The target is a PRC-barrel domain containing protein from Halobacteriales: MAEPITEADQGKQVVGQDGESIGTIMKVDQGVAHVNLDSDLPESVKQRFDWGDQDDYTLQETDVESVTDNEVVISPGRE

The starting design is a 90-residue minibinder: SERVAKRMLNNFAQTVRQAVPEEERSELFSKTHDAFQDIKKRYKDPVEIFREYIKELREIAEEFPDAREELEALIRELEEEYERLRRERQ

Predicted complex (target, then binder):
Amino acid sequence: MAEPITEADQGKQVVGQDGESIGTIMKVDQGVAHVNLDSDLPESVKQRFDWGDQDDYTLQETDVESVTDNEVVISPGRE
Amino acid sequence: SERVAKRMLNNFAQTVRQAVPEEERSELFSKTHDAFQDIKKRYKDPVEIFREYIKELREIAEEFPDAREELEALIRELEEEYERLRRERQ
Repeated sequence: MAEPITEADQGKQVVGQDGESIGTIMKVDQGVAHVNLDSDLPESVKQRFDWGDQDDYTLQETDVESVTDNEVVISPGRE
Repeated sequence: SERVAKRMLNNFAQTVRQAVPEEERSELFSKTHDAFQDIKKRYKDPVEIFREYIKELREIAEEFPDAREELEALIRELEEEYERLRRERQ
């Protein structure tokens, strides 16, 4: 089940299920997390979330596998 | 450029989470994010983007005294990159 994301999760690190660092949540608006991506993020991750040439990178609640005190763990993405 | 700014913001976010009370972190992160996004919409030149973002962050630092030290560190890093970009223009 997807985990809800709230304003309390702002500043948390976004990680993959293998623990790889993805980015940092900077803003949450109505369950949509705006993520500042890590500078060395693999292209496969960008493609999985359709994070190509965008000004603003987002995660939906359905992308979130779990939420801890310090991290948001994302699912493998679509497809 | 933008890659450098993104790295600096990620480091900033981690330091803020360690040093700033939870009650203030949410608004601070949202404001720093919104300011950067808004400036990127208004300006296309990296020199102007850094200049304007530094101005916004100085104002935010006045609003959030508990994060002043963290914001000033971010501003200092951005100023170094801004000066580098300006030298490339000469």

The site spans several target strands, which carry G11, K12, T24, M26, K27, H34 and N36, along with helical E7 and loop residues such as Q10, D38, S39 and D69. The binder meets it with two helices, the first presenting R3, K6, N10 and R17, the second S26, F29, S30, H33 and D34. Every structure and outcome here is a model's prediction, untested by experiment. Each variant is built on and compared with the working design, the best one so far.

L9Y is predicted to be harmful. Leucine 9, on the first helix, only grazes the target's N36, and with tyrosine there the model cannot place the binder reliably. So slight a contact offers little explanation, though the larger ring may disturb the fit.

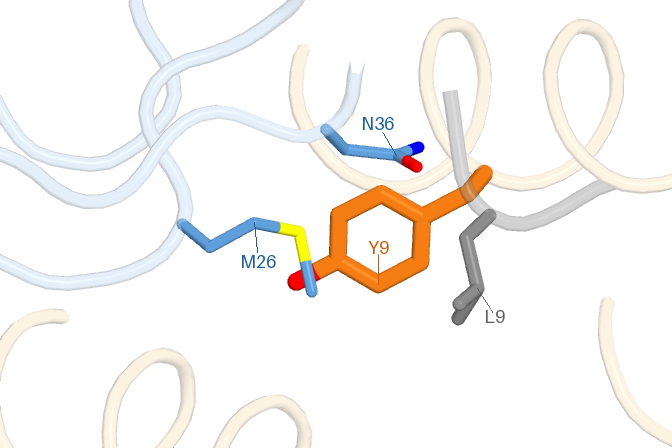
L9Y near the target's M26 and N36, with the old side chain in gray, the new one in orange and target residues in blue. The close-ups each come from a single predicted structure, whose polar contacts are dashed; the text goes by what most predictions agree on, which may be fewer bonds.

R3Y+R17N+Q37H is predicted to be harmless, with no clear gain. Tyrosine rests on the target's S39 as R3 did, and histidine 37, on the second helix, sits more snugly against the target's D56. R17 lay along the target's G11 and K12 and hydrogen-bonded to the D69 backbone, whereas the shorter asparagine bonds to the backbone of G11. The starting sequence remains the working design.

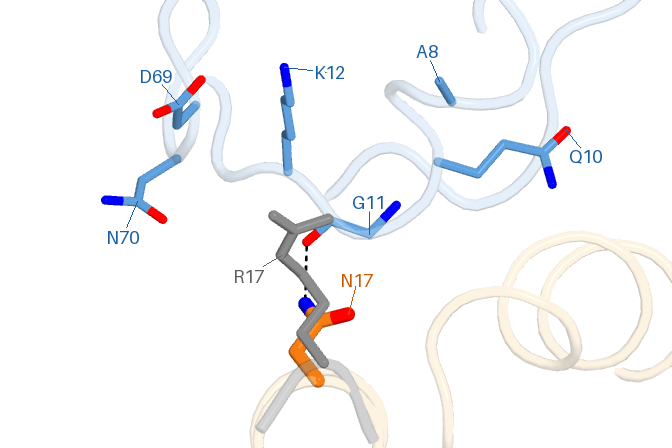
R17N beside the target's G11, K12 and D69.

F29L is predicted to boost binding. Phenylalanine on the second helix covered the target's Q10, G11 and M26, and leucine keeps Q10 and M26 while giving up G11. The binder's A13 now reaches the target's M26, and its S26 settles against the target's E7. A smaller hydrophobic side chain probably lets the helices seat better, even though R17 ends up near the like charge of the target's K12. F29L enters the working design.

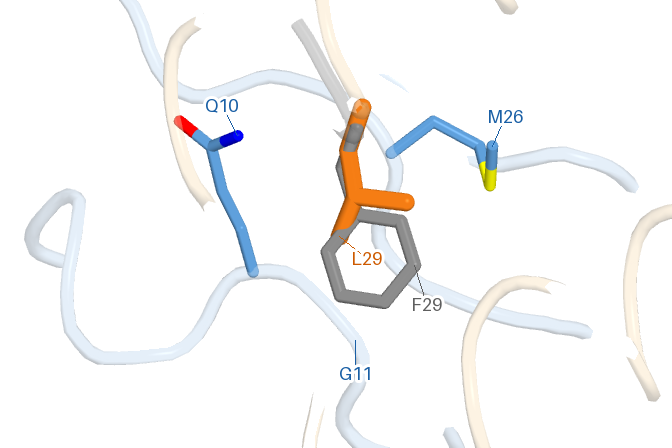
F29L with the target's Q10, G11 and M26.

S26W+S30N+K41Y is computed to be strongly unfavorable. All three lie on the second helix. Tryptophan keeps serine 26's contact with the target's E7 and backbone hydrogen bond to Q10, and also leans on Q10. Asparagine 30 trades contact with the target's K27 for a bond to Q10, while position 41 stays clear of the target. Crowding around Q10 is plausible, but the contacts do not establish a cause.

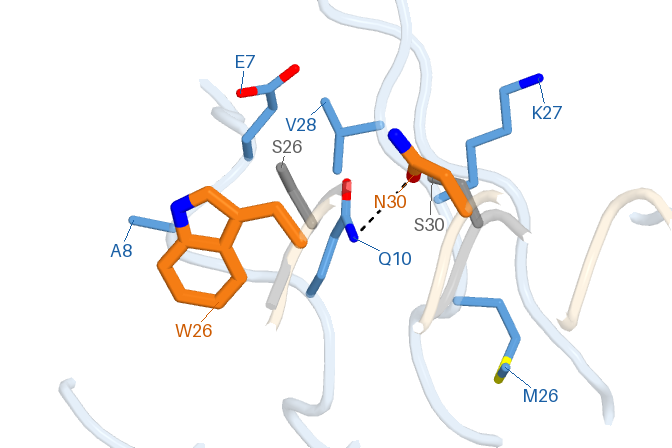
S26W and S30N near the target's E7, Q10 and K27.

R17E is predicted to diminish binding. In the working design, this first-helix arginine hydrogen-bonds to the target backbone at A8, Q10 and D69 and lies along G11 and K12. Glutamate retains only the G11 contact. Removing a positive charge near the target's K12 might look attractive, but glutamate cannot donate hydrogen bonds to backbone carbonyls, and that loss seems to matter more.

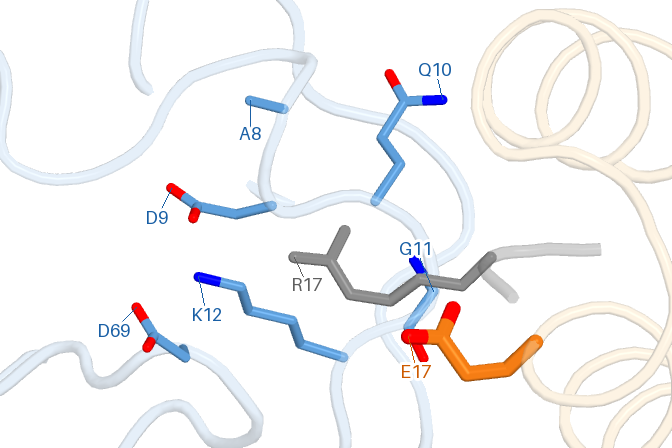
R17E among the target's A8, Q10, G11, K12 and D69.

For R17Q+E22V, the prediction is essentially no change. Glutamine, which can donate hydrogen bonds, preserves the link to the target's D69 backbone and the contacts with G11 and K12. Valine 22, on the second helix, rests on the target's A8, which glutamate only brushed, and the binder's Q14 bonds to the target's T24. These gains may offset arginine's lost bonds. Neither replacement is kept.

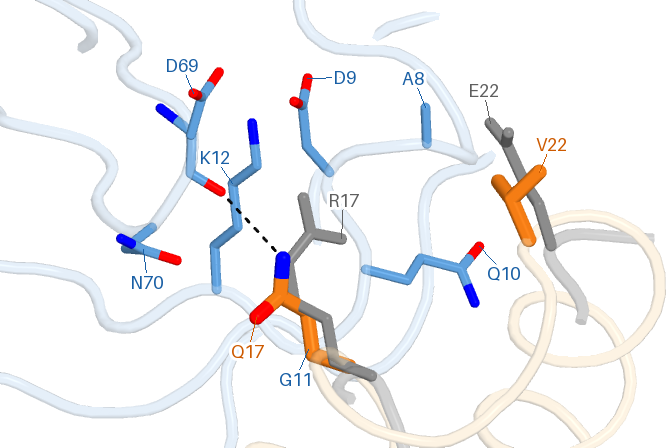
R17Q and E22V near the target's A8, G11, K12 and D69.

R3F+S30W is computed to be unfavorable. Phenylalanine takes over R3's contact with the target's S39. Tryptophan 30 keeps serine's contact with the target's K27, extends to D29 and hydrogen-bonds to Q10. Meanwhile, the binder's R17 and S26 lose their backbone-mediated bonds to the target's Q10, and its H33 loses a bond to the target's D56. The new contacts may come at the expense of better ones.

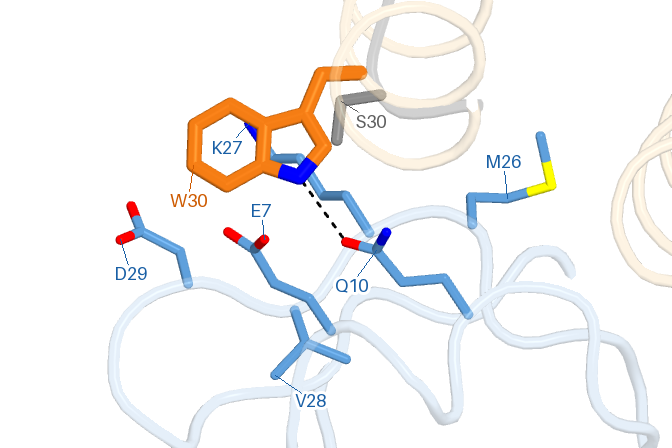
S30W beside the target's Q10, K27 and D29.

L9N+K41A is predicted to be harmful. Asparagine skims the target's N36 much as leucine did, and neither residue at 41 engages the target. Yet the binder shifts: its K6 loses a backbone hydrogen bond to the target's N36, and its R17 exchanges the bond to the target's Q10 for contacts with Q13 and T24. The replaced residues may help position the helices indirectly.

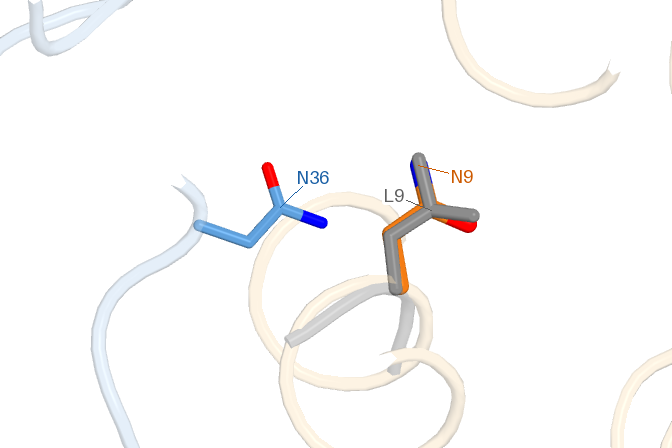
L9N near the target's N36, with the old binder laid onto the new pose.

The model expects K6E+L29Y to diminish binding. Glutamate 6 preserves the first helix's backbone bond to the target's N36. Tyrosine 29 covers the target's Q10, G11 and M26, just as the original phenylalanine did, while the binder's R17 loses its hold on the target's Q10 and G11. This fits the idea that a ring is too bulky at 29, although the charge reversal at 6 could contribute.

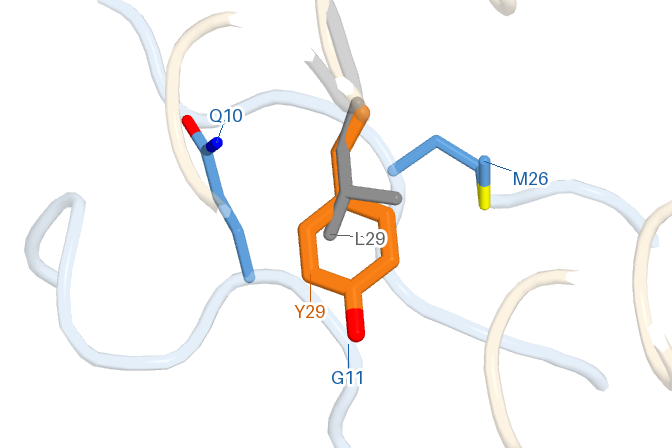
L29Y against the target's Q10, G11 and M26.

K6R+L29N is predicted to be very harmful, and no reliable binding arrangement emerges. Arginine conserves the charge of K6, whose bond to the target's N36 runs through the backbone. Asparagine puts a polar amide where leucine met the target's Q10 and greasy M26. That makes L29N the likelier culprit, though the two are not separated.

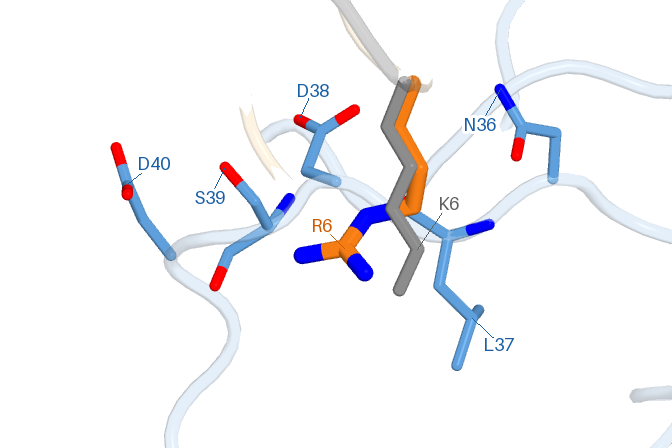
K6R near the target's N36, D38 and S39, with the variant laid onto the earlier design's pose.

L9G+R17E+K41H is computed to be strongly unfavorable, leaving the binder's placement uncertain. R17E already carries a predicted cost alone, probably from losing arginine's bonds to the target backbone. Glycine at 9 could add to it by destabilizing the first helix, while histidine replaces a lysine with no lasting hold on the target.

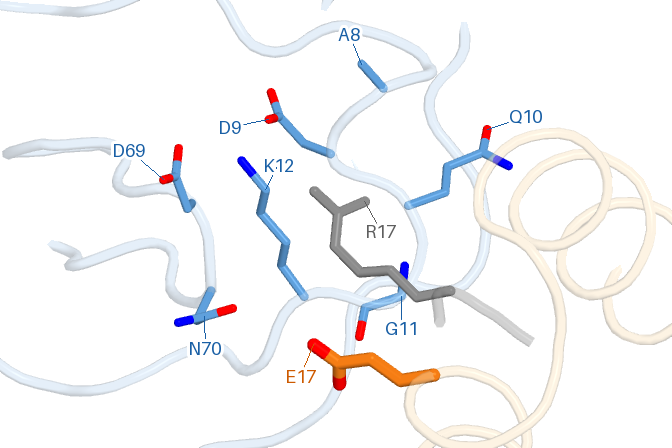
R17E beside the target's A8, Q10, K12 and D69.

R3K+L9Y+R17Q is predicted to diminish binding. Lysine 3 stays against the target's S39, and tyrosine 9 here finds a place on the target's M26. Glutamine 17, however, touches only the target's G11, without the D69 bond it made earlier, and the binder's H33 loses its bond to the target's D56. L9Y is a reasonable suspect given its result alone, and glutamine's contacts appear to depend on its surroundings.

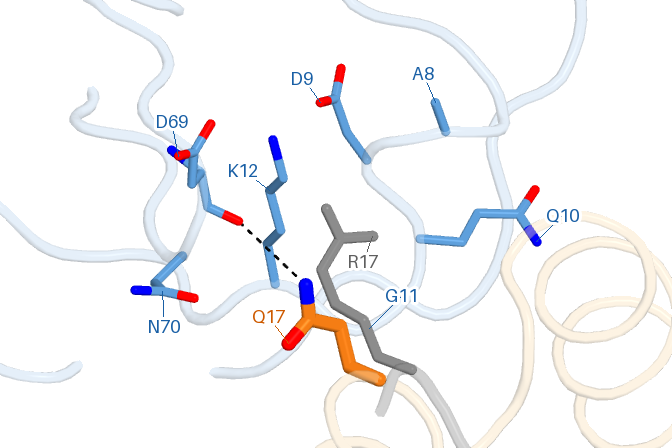
R17Q near the target's G11, K12 and D69.

K6Y+Q18R+L29A is predicted to be severely harmful. Tyrosine 6 merely brushes the target's N36 and D55 and lacks lysine's backbone bond, while position 18 on the same helix stays out of contact. Alanine 29 still touches the target's Q10 and M26 but offers much less hydrophobic surface. The binder's N10 also lets go of the target's N36, and its A13 leaves M26, so the damage may be spread across both helices.

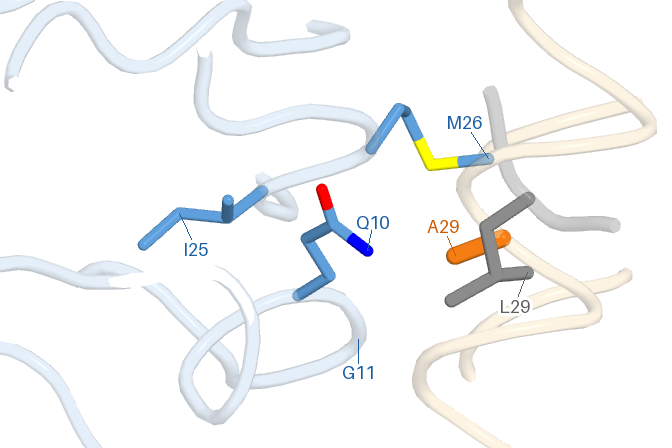
L29A facing the target's Q10 and M26.

N10K+H33W+Q37M is predicted to be helpful. On the first helix, lysine exchanges asparagine's hydrogen bonds to the target's T24, N36 and D38 for a salt bridge with D38. On the second, histidine 33 touched the target's M26, K27 and H34 and bonded to D56, whereas tryptophan lies across M26 and N36. Methionine 37 rests against the target's D55, where glutamine bonded to the backbone. Charge pairing and broader nonpolar contact could both help, but none of the three can be credited alone. All join the working design.

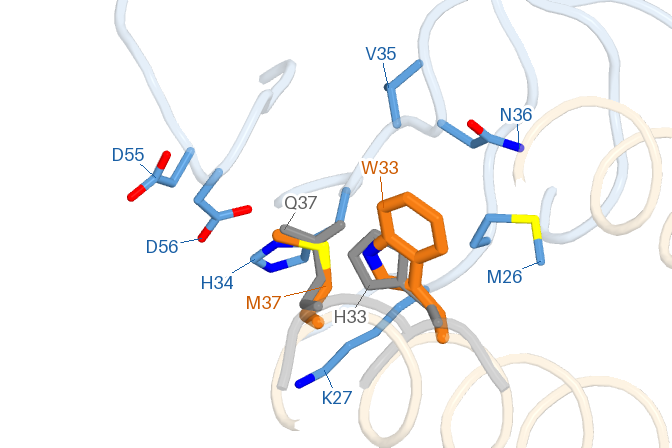
H33W and Q37M with the target's M26, N36, D55 and D56.

E22K+S26A+F36K, all on the second helix, is computed to be unfavorable. Lysine 22 bonds to the target's D69 backbone, where glutamate had grazed A8. Alanine 26 loses serine's contacts with the target's E7 but keeps the backbone bond to Q10, and lysine 36, replacing an unengaged phenylalanine, skims the target's D55. The binder shifts, pulling its R3 off the target's S39 and its K6 off N36, which may outweigh the new bond.

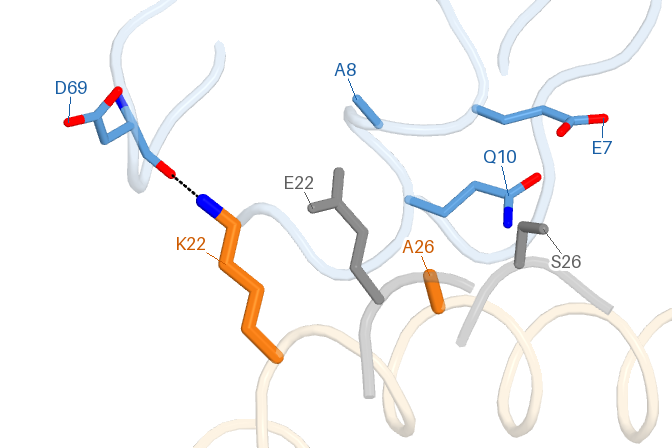
S26A and E22K near the target's E7, A8, Q10 and D69.

K10R+R17Y+D34E is predicted to diminish binding sharply, and the model finds no trustworthy complex. K10R and D34E preserve charge but lengthen the side chains that form salt bridges with the target's D38 and K27, respectively. R17Y substitutes a rigid ring for the flexible donor that reached the target backbone. Any of these could spoil the geometry.

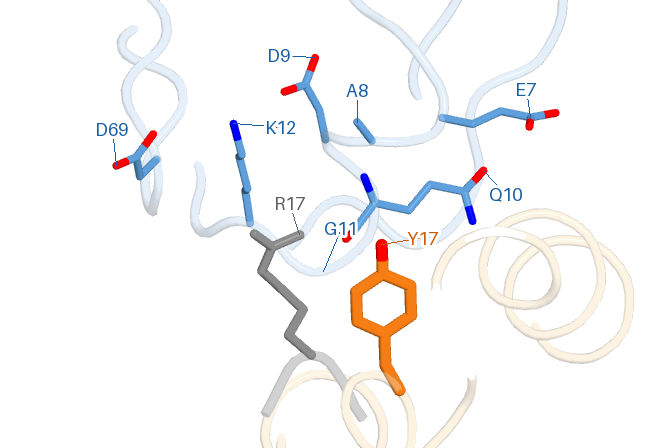
R17Y near the target's A8, Q10, K12 and D69, with the variant laid onto the earlier design's pose.

K10E+R17Y+L29H is computed to be highly unfavorable, with no dependable docking. Glutamate 10 would face the target's D38 with a like charge, tyrosine removes arginine's bonding group at 17, and histidine brings a polar ring to leucine's spot by the target's M26. Each is a plausible liability, and their shares are unknown.

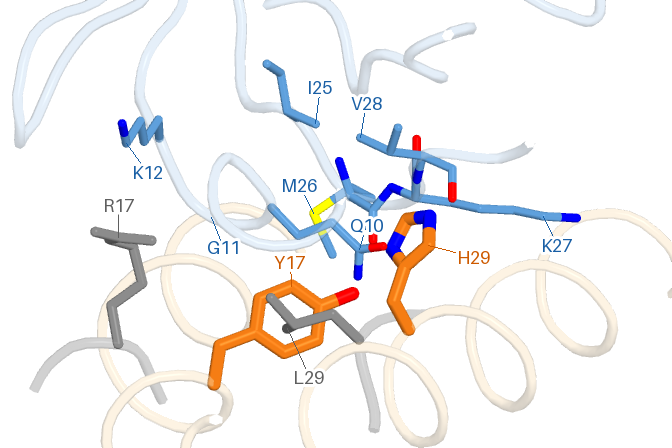
R17Y and L29H near the target's Q10, K12 and M26, with the variant laid onto the earlier design's pose.

The prediction for K10I+R17S+M37Y is also very harmful, and the binder's position is unresolved. Isoleucine cannot form a salt bridge with the target's D38, serine is probably too short for arginine's backbone partners, and tyrosine is bulkier than the methionine beside the target's D55. Losing both first-helix anchors together may be too much.

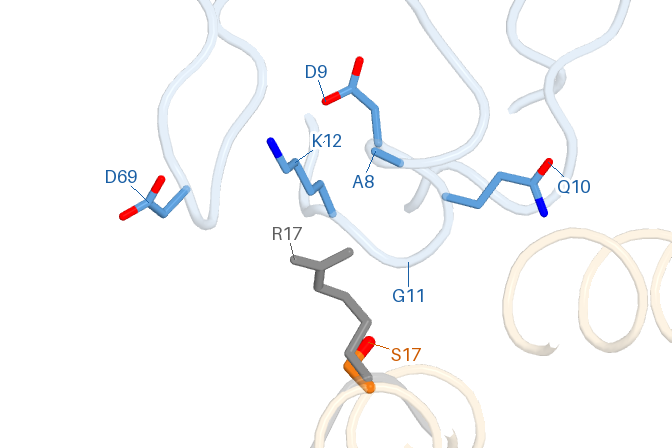
R17S near the target's A8, Q10 and D69, with the variant laid onto the earlier design's pose.

S26A+F36K is predicted to boost binding. Alanine gives up serine's hydrogen bond to the target's E7 but stays against that residue and keeps the backbone bond to Q10. Lysine 36 only grazes the target's N36. Elsewhere, the binder's R3 gains a salt bridge with the target's D40, its E22 settles on the target's A8, and its W33 reaches the target's H34. Alanine's helix preference and an extra positive charge near an acidic surface may both help. The earlier variant with this pair differs only by E22K, which points to that replacement as the cause of its predicted loss. S26A+F36K is carried forward.

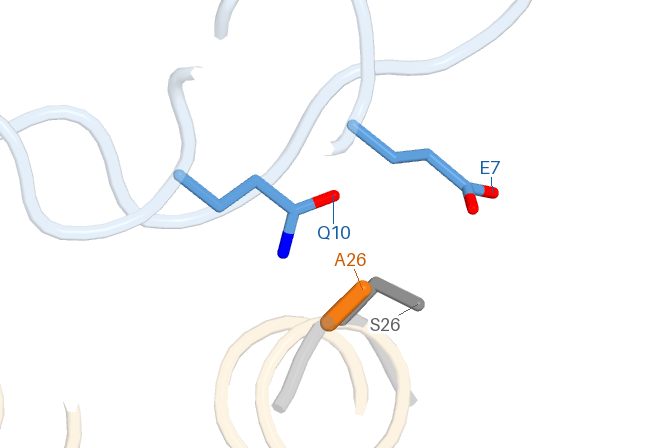
S26A beside the target's E7 and Q10.

The best design overall carries N10K+S26A+F29L+H33W+F36K+Q37M, is predicted to bind far better than the start, and has a confidently modelled interface: SERVAKRMLKNFAQTVRQAVPEEERAELLSKTWDAKMDIKKRYKDPVEIFREYIKELREIAEEFPDAREELEALIRELEEEYERLRRERQ

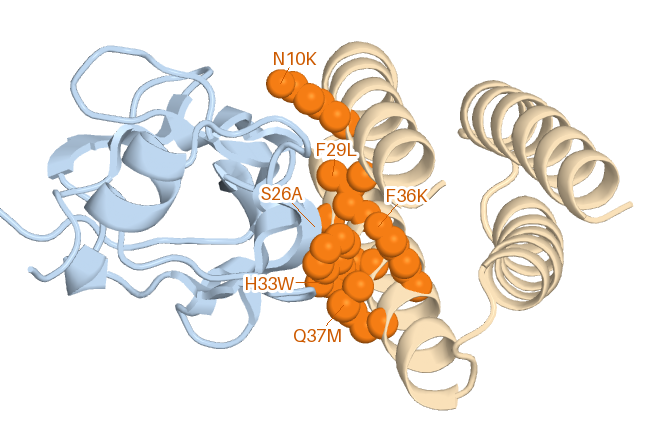
The whole final complex, with the target in pale blue, the binder in pale orange and the side chains that differ from the start as orange spheres.

For this target, the predictions favor a nonpolar center around its M26, supplied by binder A13, a medium-sized leucine at 29 and tryptophan at 33, with methionine 37 against the target's D55 and D56. Around that center they favor complementary charges: binder R3, K10 and K40 pair with the target's D40, D38 and D55, and binder D34 with the target's K27. Position 17 suits a hydrogen-bond donor that reaches the target backbone, with arginine retained and amides sometimes tolerated. Small residues at 26 and 30 fit beside the target's E7 and Q10, and the backbone at 6 stays bonded to the target's N36.

The predictions argue against glutamate at 17, tyrosine at 9, lysine at 22 and a return to phenylalanine at 29. With less certainty, since these appear only in combinations, they also discourage tyrosine or tiny or polar residues at 29, tryptophan at 26 or 30, and acidic or hydrophobic residues at 10.